# Fitting a two-helix minibinder to a DUF4037 protein

A phenylalanine projects from a helix of the target, with a tryptophan on one side and a run of lysines and glutamates on the other, so oily and charged surfaces meet around one ring. The target is a DUF4037 domain-containing protein from an uncultured Anaerosporobacter species. Every structure here is predicted, and every effect on binding comes from a model's assessment of the interface, not from measurement.

Target sequence: MLFNLRDNTSEQYYPQNLWKKTLLTQLKQLILEDYFELLKSVKRNNFAESNILYGNVLSGIYHIAFIMTQSYYPWRTHLVWAFNNLDISKSKLGKYIELLLCEYDWNKRVEILHDIIEFLKDYIRRNDLLPEVNLFSEDLENELIWSERLSAWNNPKWKDFVLEKQEEAVKNGYSHSEFWVWSLWS

Starting binder: MSEEEELEAYKKQLKGEKKFAKKVKKEIVERLGDEPEISDLLLEDVDNAEDIIDFKMKRLGVKED

The two are predicted to dock like this:
């Protein structure tokens, strides 16, 4: 099983700086993009869009759980099964997800998702996983945006080079390698 | 595709990613080497990716071409 292939990597996980960049990138995507857009779609009663965004939010929560526990992502079809084998699945996070899976009212769903996001932020703070970032800032959007990546992103030479290499990675079939497209350049 | 064929395809992908990482580092030095604020950041990013690729290749017994 693909999950078993990754068990040997728990003692020799990714370099610390790449792991932290990946975690921060996934948090930015979840908090500033997917959850925020889900809130807007629910308020607008756009239920088709809400279903799509809900899937993205759930995916982000699972991926962050793997990153926080320094476990490799499984292949896409095994994500939920692999999550259920993590110790964190037996915490409040697992309980919130169980409540979420039994809930059909969109307003209640976004409330449970908010509780999940607060749990993730608290877990990260308590375990000192991102000490340079104040996840409980009153201006969290600016806290997450003020990264070295955002400053570099405004530099045309950096931006043009990175976008070029992302396109090359996609053309070479590396788009499913999270380094080249999603997390490396963040 | 069988599990054996998927593993061999993955090994080929790792070799390709290793060559791509080396190409990208060479391009950073050649095109951005005189701008250390940019090139140092980009080189660190690719070095990190290369370390992970090397780790995966070592575990699977994959050698560079």
């Amino acid at each position: 099983m693909l999950f078993n292939l990754r068990d040997n990597t728990s003692e020799q996980y990714y370099p610390q700086n790449l792991w932290k960049k990946t975690l921060l990138t996934q948090l930015k995507q979840l908090i500033l993009e997917d959850y925020f857009e889900l809130l807007k779609s629910v308020k607008r009663n756009n239920f088709a869009e809400s279903n799509i965004l809900y899937g993205n939010v759930l995916s982000g929560i699972y991926h962050i759980a793997f990153i926080m526990t320094q476990s490799y992502y499984p292949w896409r079809t095994h994500l939920v099964w692999a999550f259920n084998n993590l110790d964190i699945s037996k915490s409040k996070l697992g309980k919130y997800i169980e409540l979420l899976l039994c809930e059909y009212d969109w307003n209640k769903r976004v409330e449970i998702l908010h509780d999940i996001i607060e749990f993730l932020k608290d877990y990260i703070r308590r375990n000192d996983l991102l000490p340079e970032v104040n996840l409980f800032s009153e201006d969290l959007e600016n806290e997450l945006i003020w990264s070295e990546r955002l400053s570099a992103w405004n530099n045309p030479k950096w931006k043009d080079f990175v976008l070029e290499k992302q396109e090359e990675a996609v053309k070479n079939g590396y788009s499913h390698s999270e380094f080249w497209v999603w997390s490396l350049w963040s | 595709m069988s599990e054996e064929e998927e593993l061999e395809a993955y090994k080929k992908q790792l070799k390709g990613e290793k060559k791509f990482a080396k190409k990208v580092k060479k391009e950073i030095v050649e095109r951005l080497g005189d701008e250390p604020e940019i090139s140092d950041l980009l080189l660190e990013d690719v070095d990190n990716a290369e370390d992970i690729i090397d780790f995966k290749m070592k575990r699977l017994g994959v050698k560079e071409d």

The 65-residue binder has two helices joined by a loop. Its first helix runs past that phenylalanine, target Phe161, and its second reaches from target Trp158 toward Tyr14 and Tyr72. Each trial changes the running best, initially the starting design. Residues belong to the binder unless identified as the target's.

## Trial 1: Ala23 and Arg42

Model output for alanine in place of Lys23 and arginine in place of Leu42: greatly impaired binding. No reliable pose emerges. Lys23 forms a salt bridge with target Glu168, which alanine cannot keep. Leu42 rests against target Trp158, Phe161 and Trp185, an aromatic patch likely to be a poor home for a charge.

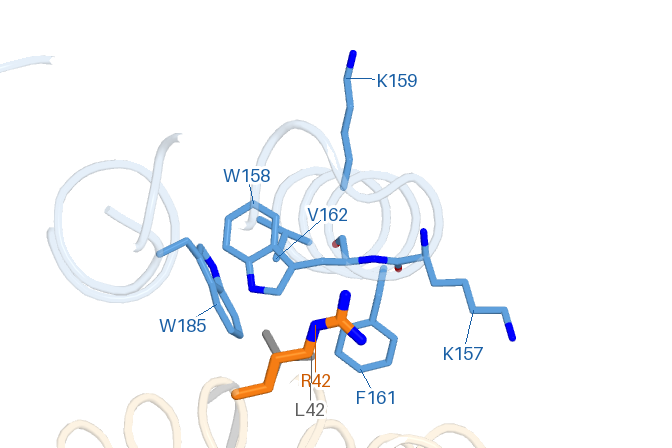
Arginine in place of Leu42, overlaid on the earlier pose near target Trp158, Phe161 and Trp185, with the old side chain gray, the new orange and target residues blue. In every panel, a dashed line is a polar contact in that particular model; the text follows the consensus of the predictions, so the two can differ.

## Trial 2: Asn17 and Leu27

Owing to asparagine in place of Glu17 and leucine in place of Glu27, the complex is predicted to weaken sharply. The binder finds no dependable placement. In the first helix, Glu17 lies against target Tyr174 and hydrogen-bonds to Ser177, while Glu27 pairs with target Lys165. Asparagine may be too short, and leucine has no charge to offer.

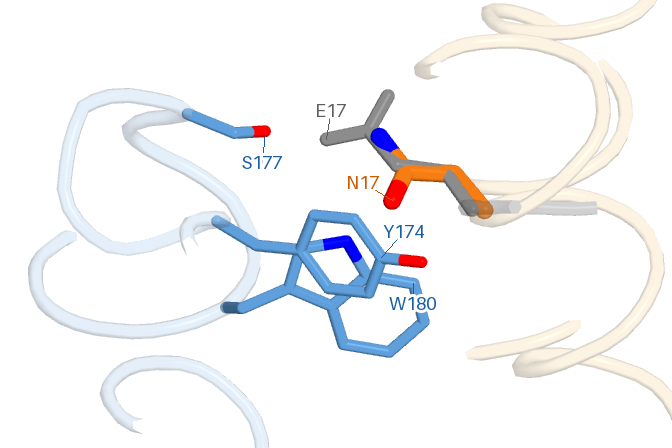
Asparagine in place of Glu17, overlaid on the earlier pose near target Tyr174 and Ser177.

## Trial 3: Trp24 and Thr38

The annotation for tryptophan in place of Val24 and threonine in place of Ile38 reads: probably a worse binder, by prediction. The pose is uncertain. Val24 fits against target Phe161 and Lys165, where an indole may lack room. Threonine offers less nonpolar surface than Ile38 presents to target Asn155 and Trp158.

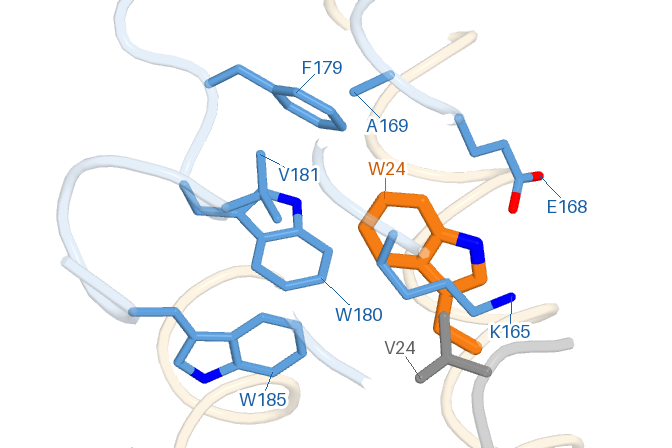
Tryptophan in place of Val24, with target Lys165, Glu168 and Trp180.

## Trial 4: Ile42, Asn45 and Glu59

Compared with the running best, isoleucine in place of Leu42, asparagine in place of Asp45 and glutamate in place of Arg59 are predicted to reduce affinity. The binder shifts, and Ile42 keeps only target Trp158 of leucine's three aromatic partners. Neutral Asn45 gives up the salt bridge to target Lys21 and touches Trp185 instead. Position 59 has little contact before or after, so the other two changes seem likelier causes.

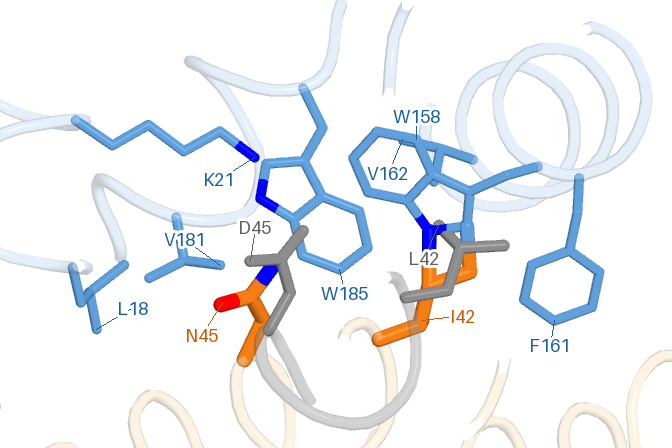
Isoleucine in place of Leu42 and asparagine in place of Asp45, with target Lys21, Trp158 and Trp185.

## Trial 5: Tyr31 and Phe35

Model output for tyrosine in place of Arg31 and phenylalanine in place of Glu35: severely impaired binding. No trustworthy complex forms. Arg31 covers target Phe161 and pairs with Glu164, while Glu35, in the binder's loop, pairs with target Lys157. Aromatic rings could supply packing, but neither salt bridge.

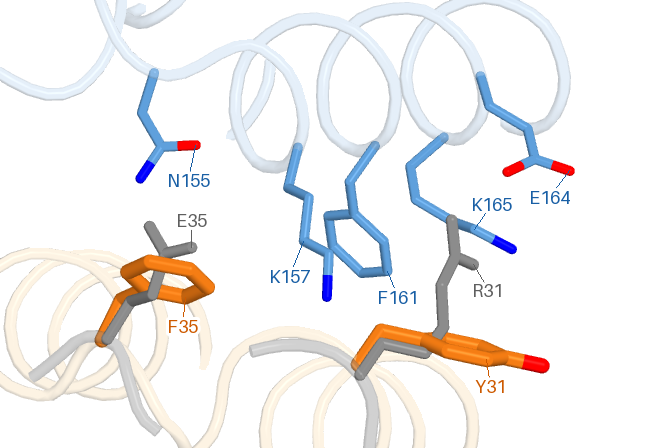
Tyrosine in place of Arg31 and phenylalanine in place of Glu35, with target Lys157, Phe161 and Glu164.

## Trial 6: Phe21 and Tyr48

With phenylalanine in place of Ala21 and tyrosine in place of Asn48, the modelled complex stays about as strong as before. Position 21 trades target Trp180 for Phe179. Tyr48 keeps target Leu18, reaches Lys21 and hydrogen-bonds to Thr22. The added contacts bring no clear gain, and neither change is kept.

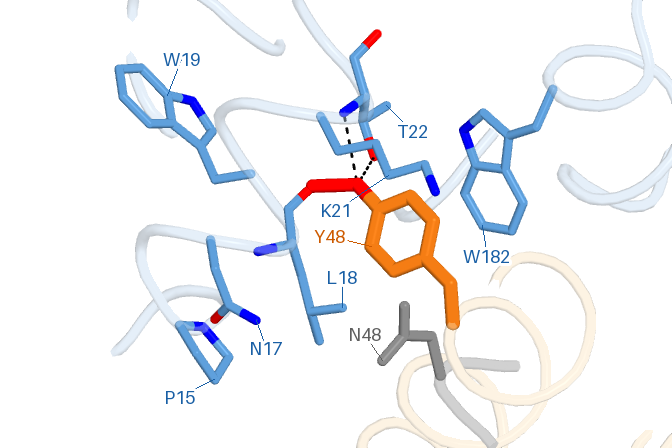
Tyrosine in place of Asn48, with target Leu18, Lys21 and Thr22.

## Trial 7: Ile17 and Leu24

Isoleucine in place of Glu17 and leucine in place of Val24 are annotated as probably giving a far worse binder, by prediction. The model cannot settle on a pose. Isoleucine cannot make the side-chain hydrogen bond to target Ser177, and its branching may fit poorly. Leucine, like tryptophan earlier, may crowd the space beside target Phe161 and Lys165.

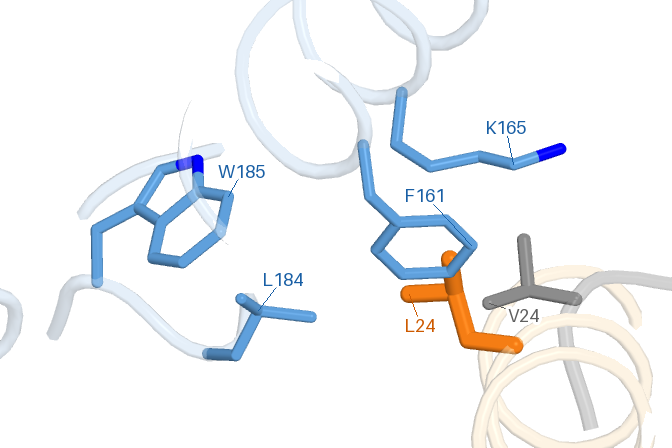
Leucine in place of Val24, with target Phe161 and Lys165.

## Trial 8: Glu31, Ser37 and Val41

Against the running best, glutamate in place of Arg31, serine in place of Glu37 and valine in place of Leu41 are predicted to reduce affinity greatly. The placement becomes unreliable. Glu37 has no lasting target contact, and Leu41 only grazes target Glu148 and Ala152. The charge reversal is the main suspect, since it turns attraction to target Glu164 into likely repulsion.

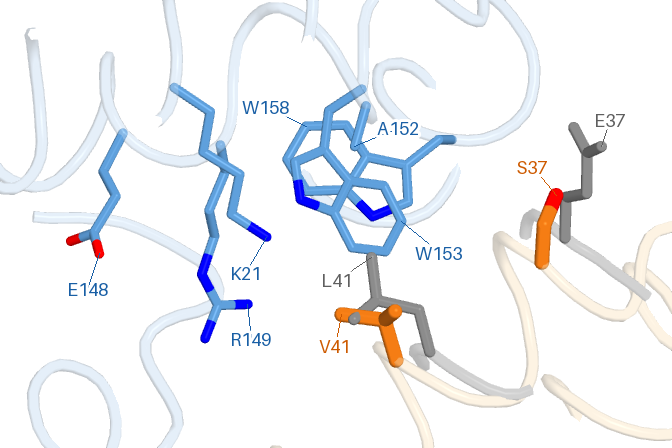
Serine in place of Glu37 and valine in place of Leu41, with target Glu148, Arg149 and Ala152.

## Trial 9: Tyr42 and Tyr45

Model output for tyrosine in place of Leu42 and tyrosine in place of Asp45: impaired binding. The binder moves, with Tyr42 touching target Ala152 and Trp158 but leaving Phe161 and Trp185. Tyr45 meets target Lys21 through a hydrogen bond instead of a salt bridge, and Glu35 loses its pairing with target Lys157. The two rings may be too bulky for the original seating.

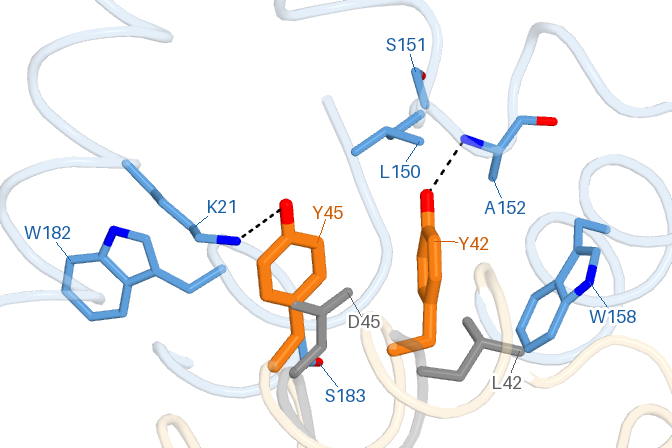
Tyrosines in place of Leu42 and Asp45, with target Lys21, Ala152 and Trp158.

## Trial 10: Val17, Tyr35 and Tyr55

Owing to valine in place of Glu17, tyrosine in place of Glu35 and tyrosine in place of Phe55, the predicted complex weakens. Val17 touches target Tyr174 and Phe179 without glutamate's hydrogen bonds. Tyr35 lies against target Lys157 with no salt bridge, and Tyr55 loses hold of target Tyr72. Each position gives something up, so the cost may be shared.

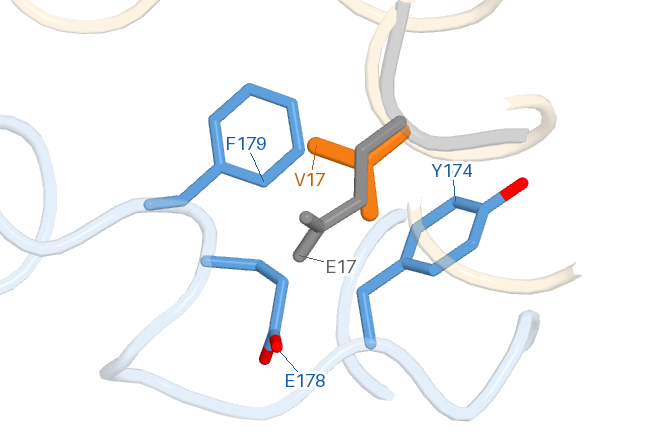
Valine in place of Glu17 near target Tyr174 and Phe179, with the old binder overlaid on the new pose.

## Trial 11: Gln35 and Phe41

The annotation for glutamine in place of Glu35 and phenylalanine in place of Leu41 reads: probably a much worse binder, by prediction. No convincing pose appears. Glutamine keeps glutamate's shape but lacks the charge that attracts target Lys157. Phenylalanine may also be too large for the margin beside target Glu148 and Ala152.

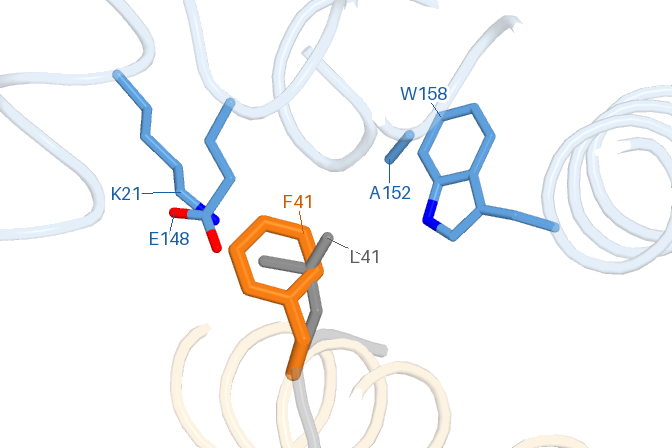
Phenylalanine in place of Leu41, overlaid on the earlier pose near target Glu148 and Ala152.

## Trial 12: Ala41 and Asn59

Compared with the running best, alanine in place of Leu41 and asparagine in place of Arg59 are predicted to reduce affinity. Both original residues, on the second helix, only brush the target, and neither replacement holds a contact. Such small losses do not readily explain the result.

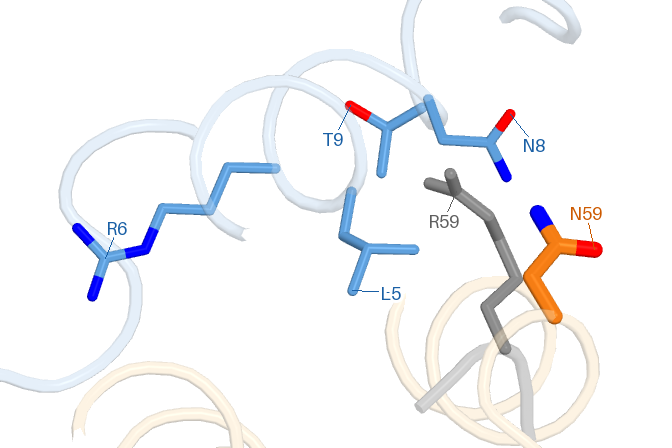
Asparagine in place of Arg59, with target Arg6 and Thr9.

## Trial 13: Gln6, Met17 and Gln56

Model output for glutamine in place of Glu6, methionine in place of Glu17 and glutamine in place of Lys56: improved binding. All three carry forward into a new running best.

Gln6 goes from grazing target Trp75 to touching Phe3 and hydrogen-bonding to His78. Met17 gives up glutamate's hydrogen bonds but lies along target Tyr174, Glu178 and Phe179. Its long, unbranched chain may fit where asparagine, isoleucine and valine do not. Gln56 hydrogen-bonds to target Tyr14, which lysine hardly reaches, and rests on Tyr72. The gain belongs to the set, and comes despite Asp45 losing its salt bridge to target Lys21.

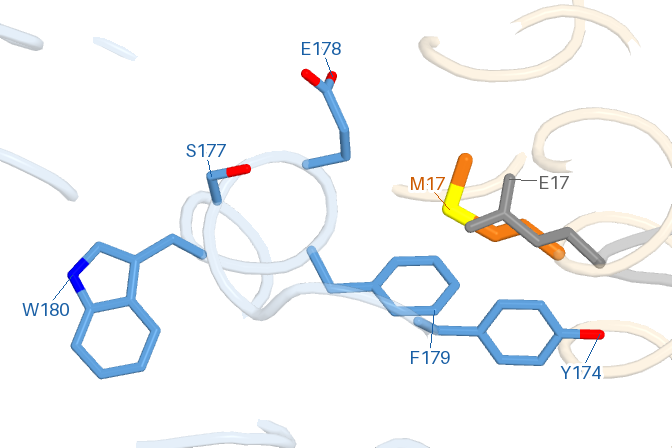
Methionine in place of Glu17, with target Tyr174, Glu178 and Phe179.

## Trial 14: Arg41, Val55 and Val56

With arginine in place of Leu41, valine in place of Phe55 and valine in place of Gln56, the complex is predicted to weaken greatly. Leu41, now nestled against target Glu148, Arg149 and Trp158, gives way to a positive charge near target Lys21, and the pose shifts. Both valines seem too short: Phe55's contacts with target Tyr13, Tyr14, Pro15 and Tyr72 vanish, as does Gln56's hydrogen bond.

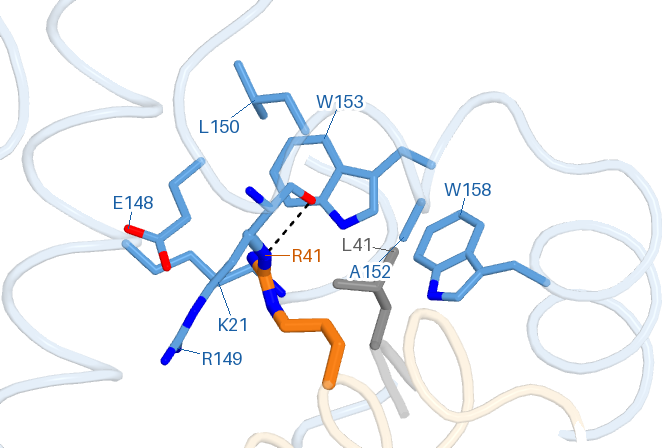
Arginine in place of Leu41, with target Lys21, Glu148 and Arg149.

## Trial 15: Met49 and His55

Methionine in place of Ala49 and histidine in place of Phe55 are annotated as probably giving a better binder, by prediction. Both join the running best. Where alanine touches target Phe179, methionine extends to Trp180 and Trp182, plausibly filling space between aromatic rings. His55 has fewer packing partners than phenylalanine, but keeps target Tyr14 and Tyr72 and adds a hydrogen bond to Tyr72.

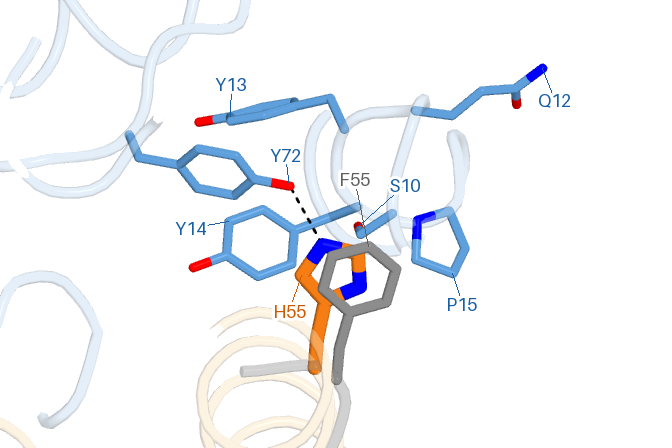
Histidine in place of Phe55, with target Tyr14 and Tyr72.

## Trial 16: Ile41 and Leu52

Relative to the running best, isoleucine in place of Leu41 and leucine in place of Ile52 are predicted to enhance affinity. Both are carried forward. Ile41 adds target Glu148 to leucine's contact with Arg149. Leu52 keeps the same target partners, Tyr14, Leu18 and Phe179. Only the branching differs, which suggests a finer fit of shape, though the contacts explain little.

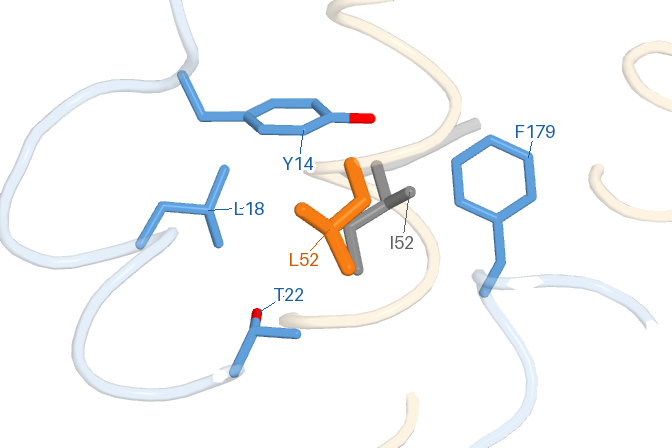
Leucine in place of Ile52, with target Tyr14, Leu18 and Phe179.

## Trial 17: Glu41, Trp52 and Phe59

Model output for glutamate in place of Ile41, tryptophan in place of Leu52 and phenylalanine in place of Arg59: greatly impaired binding. Glu41 leaves target Glu148 and Arg149, and Phe59 exchanges target Tyr72 for Phe3. Trp52 keeps target Tyr14 but trades Leu18 and Phe179 for Tyr72 and Trp180. Its bulk may drive the accompanying shift, in which Tyr10 and Leu14 of the binder's first helix also lose target Phe179.

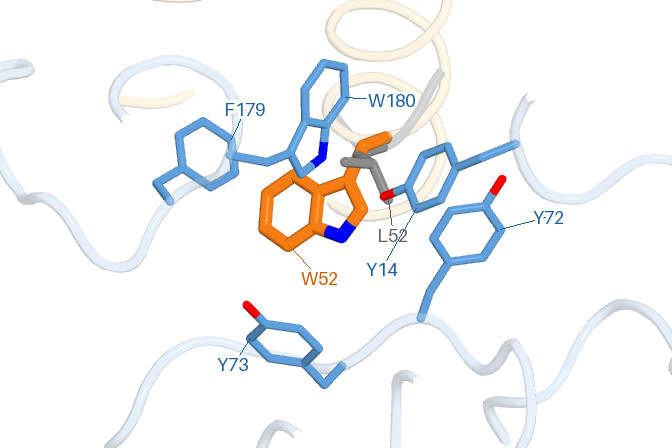
Tryptophan in place of Leu52 near target Tyr14, Tyr72 and Trp180, with the old binder overlaid on the new pose.

## Trial 18: Ile52 and Phe55

Owing to isoleucine in place of Leu52 and phenylalanine in place of His55, the predicted complex weakens sharply. Both changes restore starting residues, and position 52 keeps its partners. Phe55 touches more of the target but cannot make histidine's hydrogen bonds to target Tyr72 and the Gln12 backbone. Those bonds may matter more than broad packing, although this pair does not isolate them.

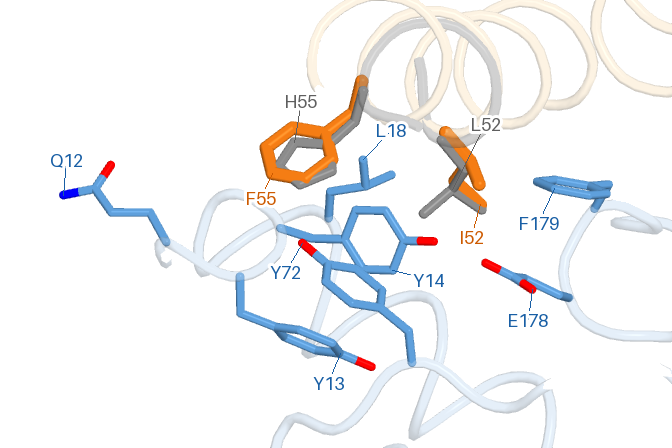
Isoleucine in place of Leu52 and phenylalanine in place of His55, with target Gln12, Tyr14, Leu18 and Tyr72.

## What this target wants from a binder

The best design comes from trial 16 and carries Gln6, Met17, Ile41, Met49, Leu52, His55 and Gln56. Its interface is modelled with confidence, and it is predicted to bind far better than the start.

Final binder: MSEEEQLEAYKKQLKGMKKFAKKVKKEIVERLGDEPEISDILLEDVDNMEDLIDHQMKRLGVKED

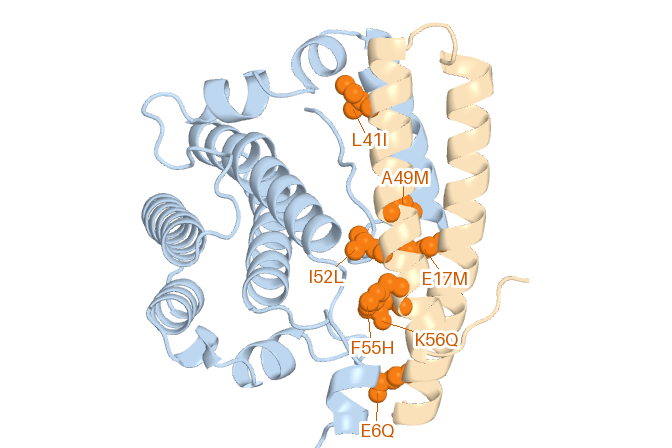
The final complex, with the target pale blue, the binder pale orange and side chains that differ from the start as orange spheres.

Because every trial combines changes, preferences at single positions remain inferences. The predictions favor modest nonpolar side chains around target Trp158 and Phe161, namely Val24, Ile38 and Leu42, with Ile41 at the margin. Around target Tyr174, Phe179 and Trp180, they favor the retained Phe20, flexible methionines at 17 and 49, and leucine at 52.

The favored designs keep complementary charges beside this core: Lys23, Glu27, Arg31 and Glu35 pair with target Glu168, Lys165, Glu164 and Lys157, respectively. Toward the binder's ends, the predictions favor neutral hydrogen-bonding residues, with Gln6 near target Trp75 and Thr77, and His55 and Gln56 against target Tyr14 and Tyr72.

They disfavor removing those salt bridges, placing charge at 41 or 42, using short or branched residues at 17, and putting large rings at 24, 41, 42 or 52.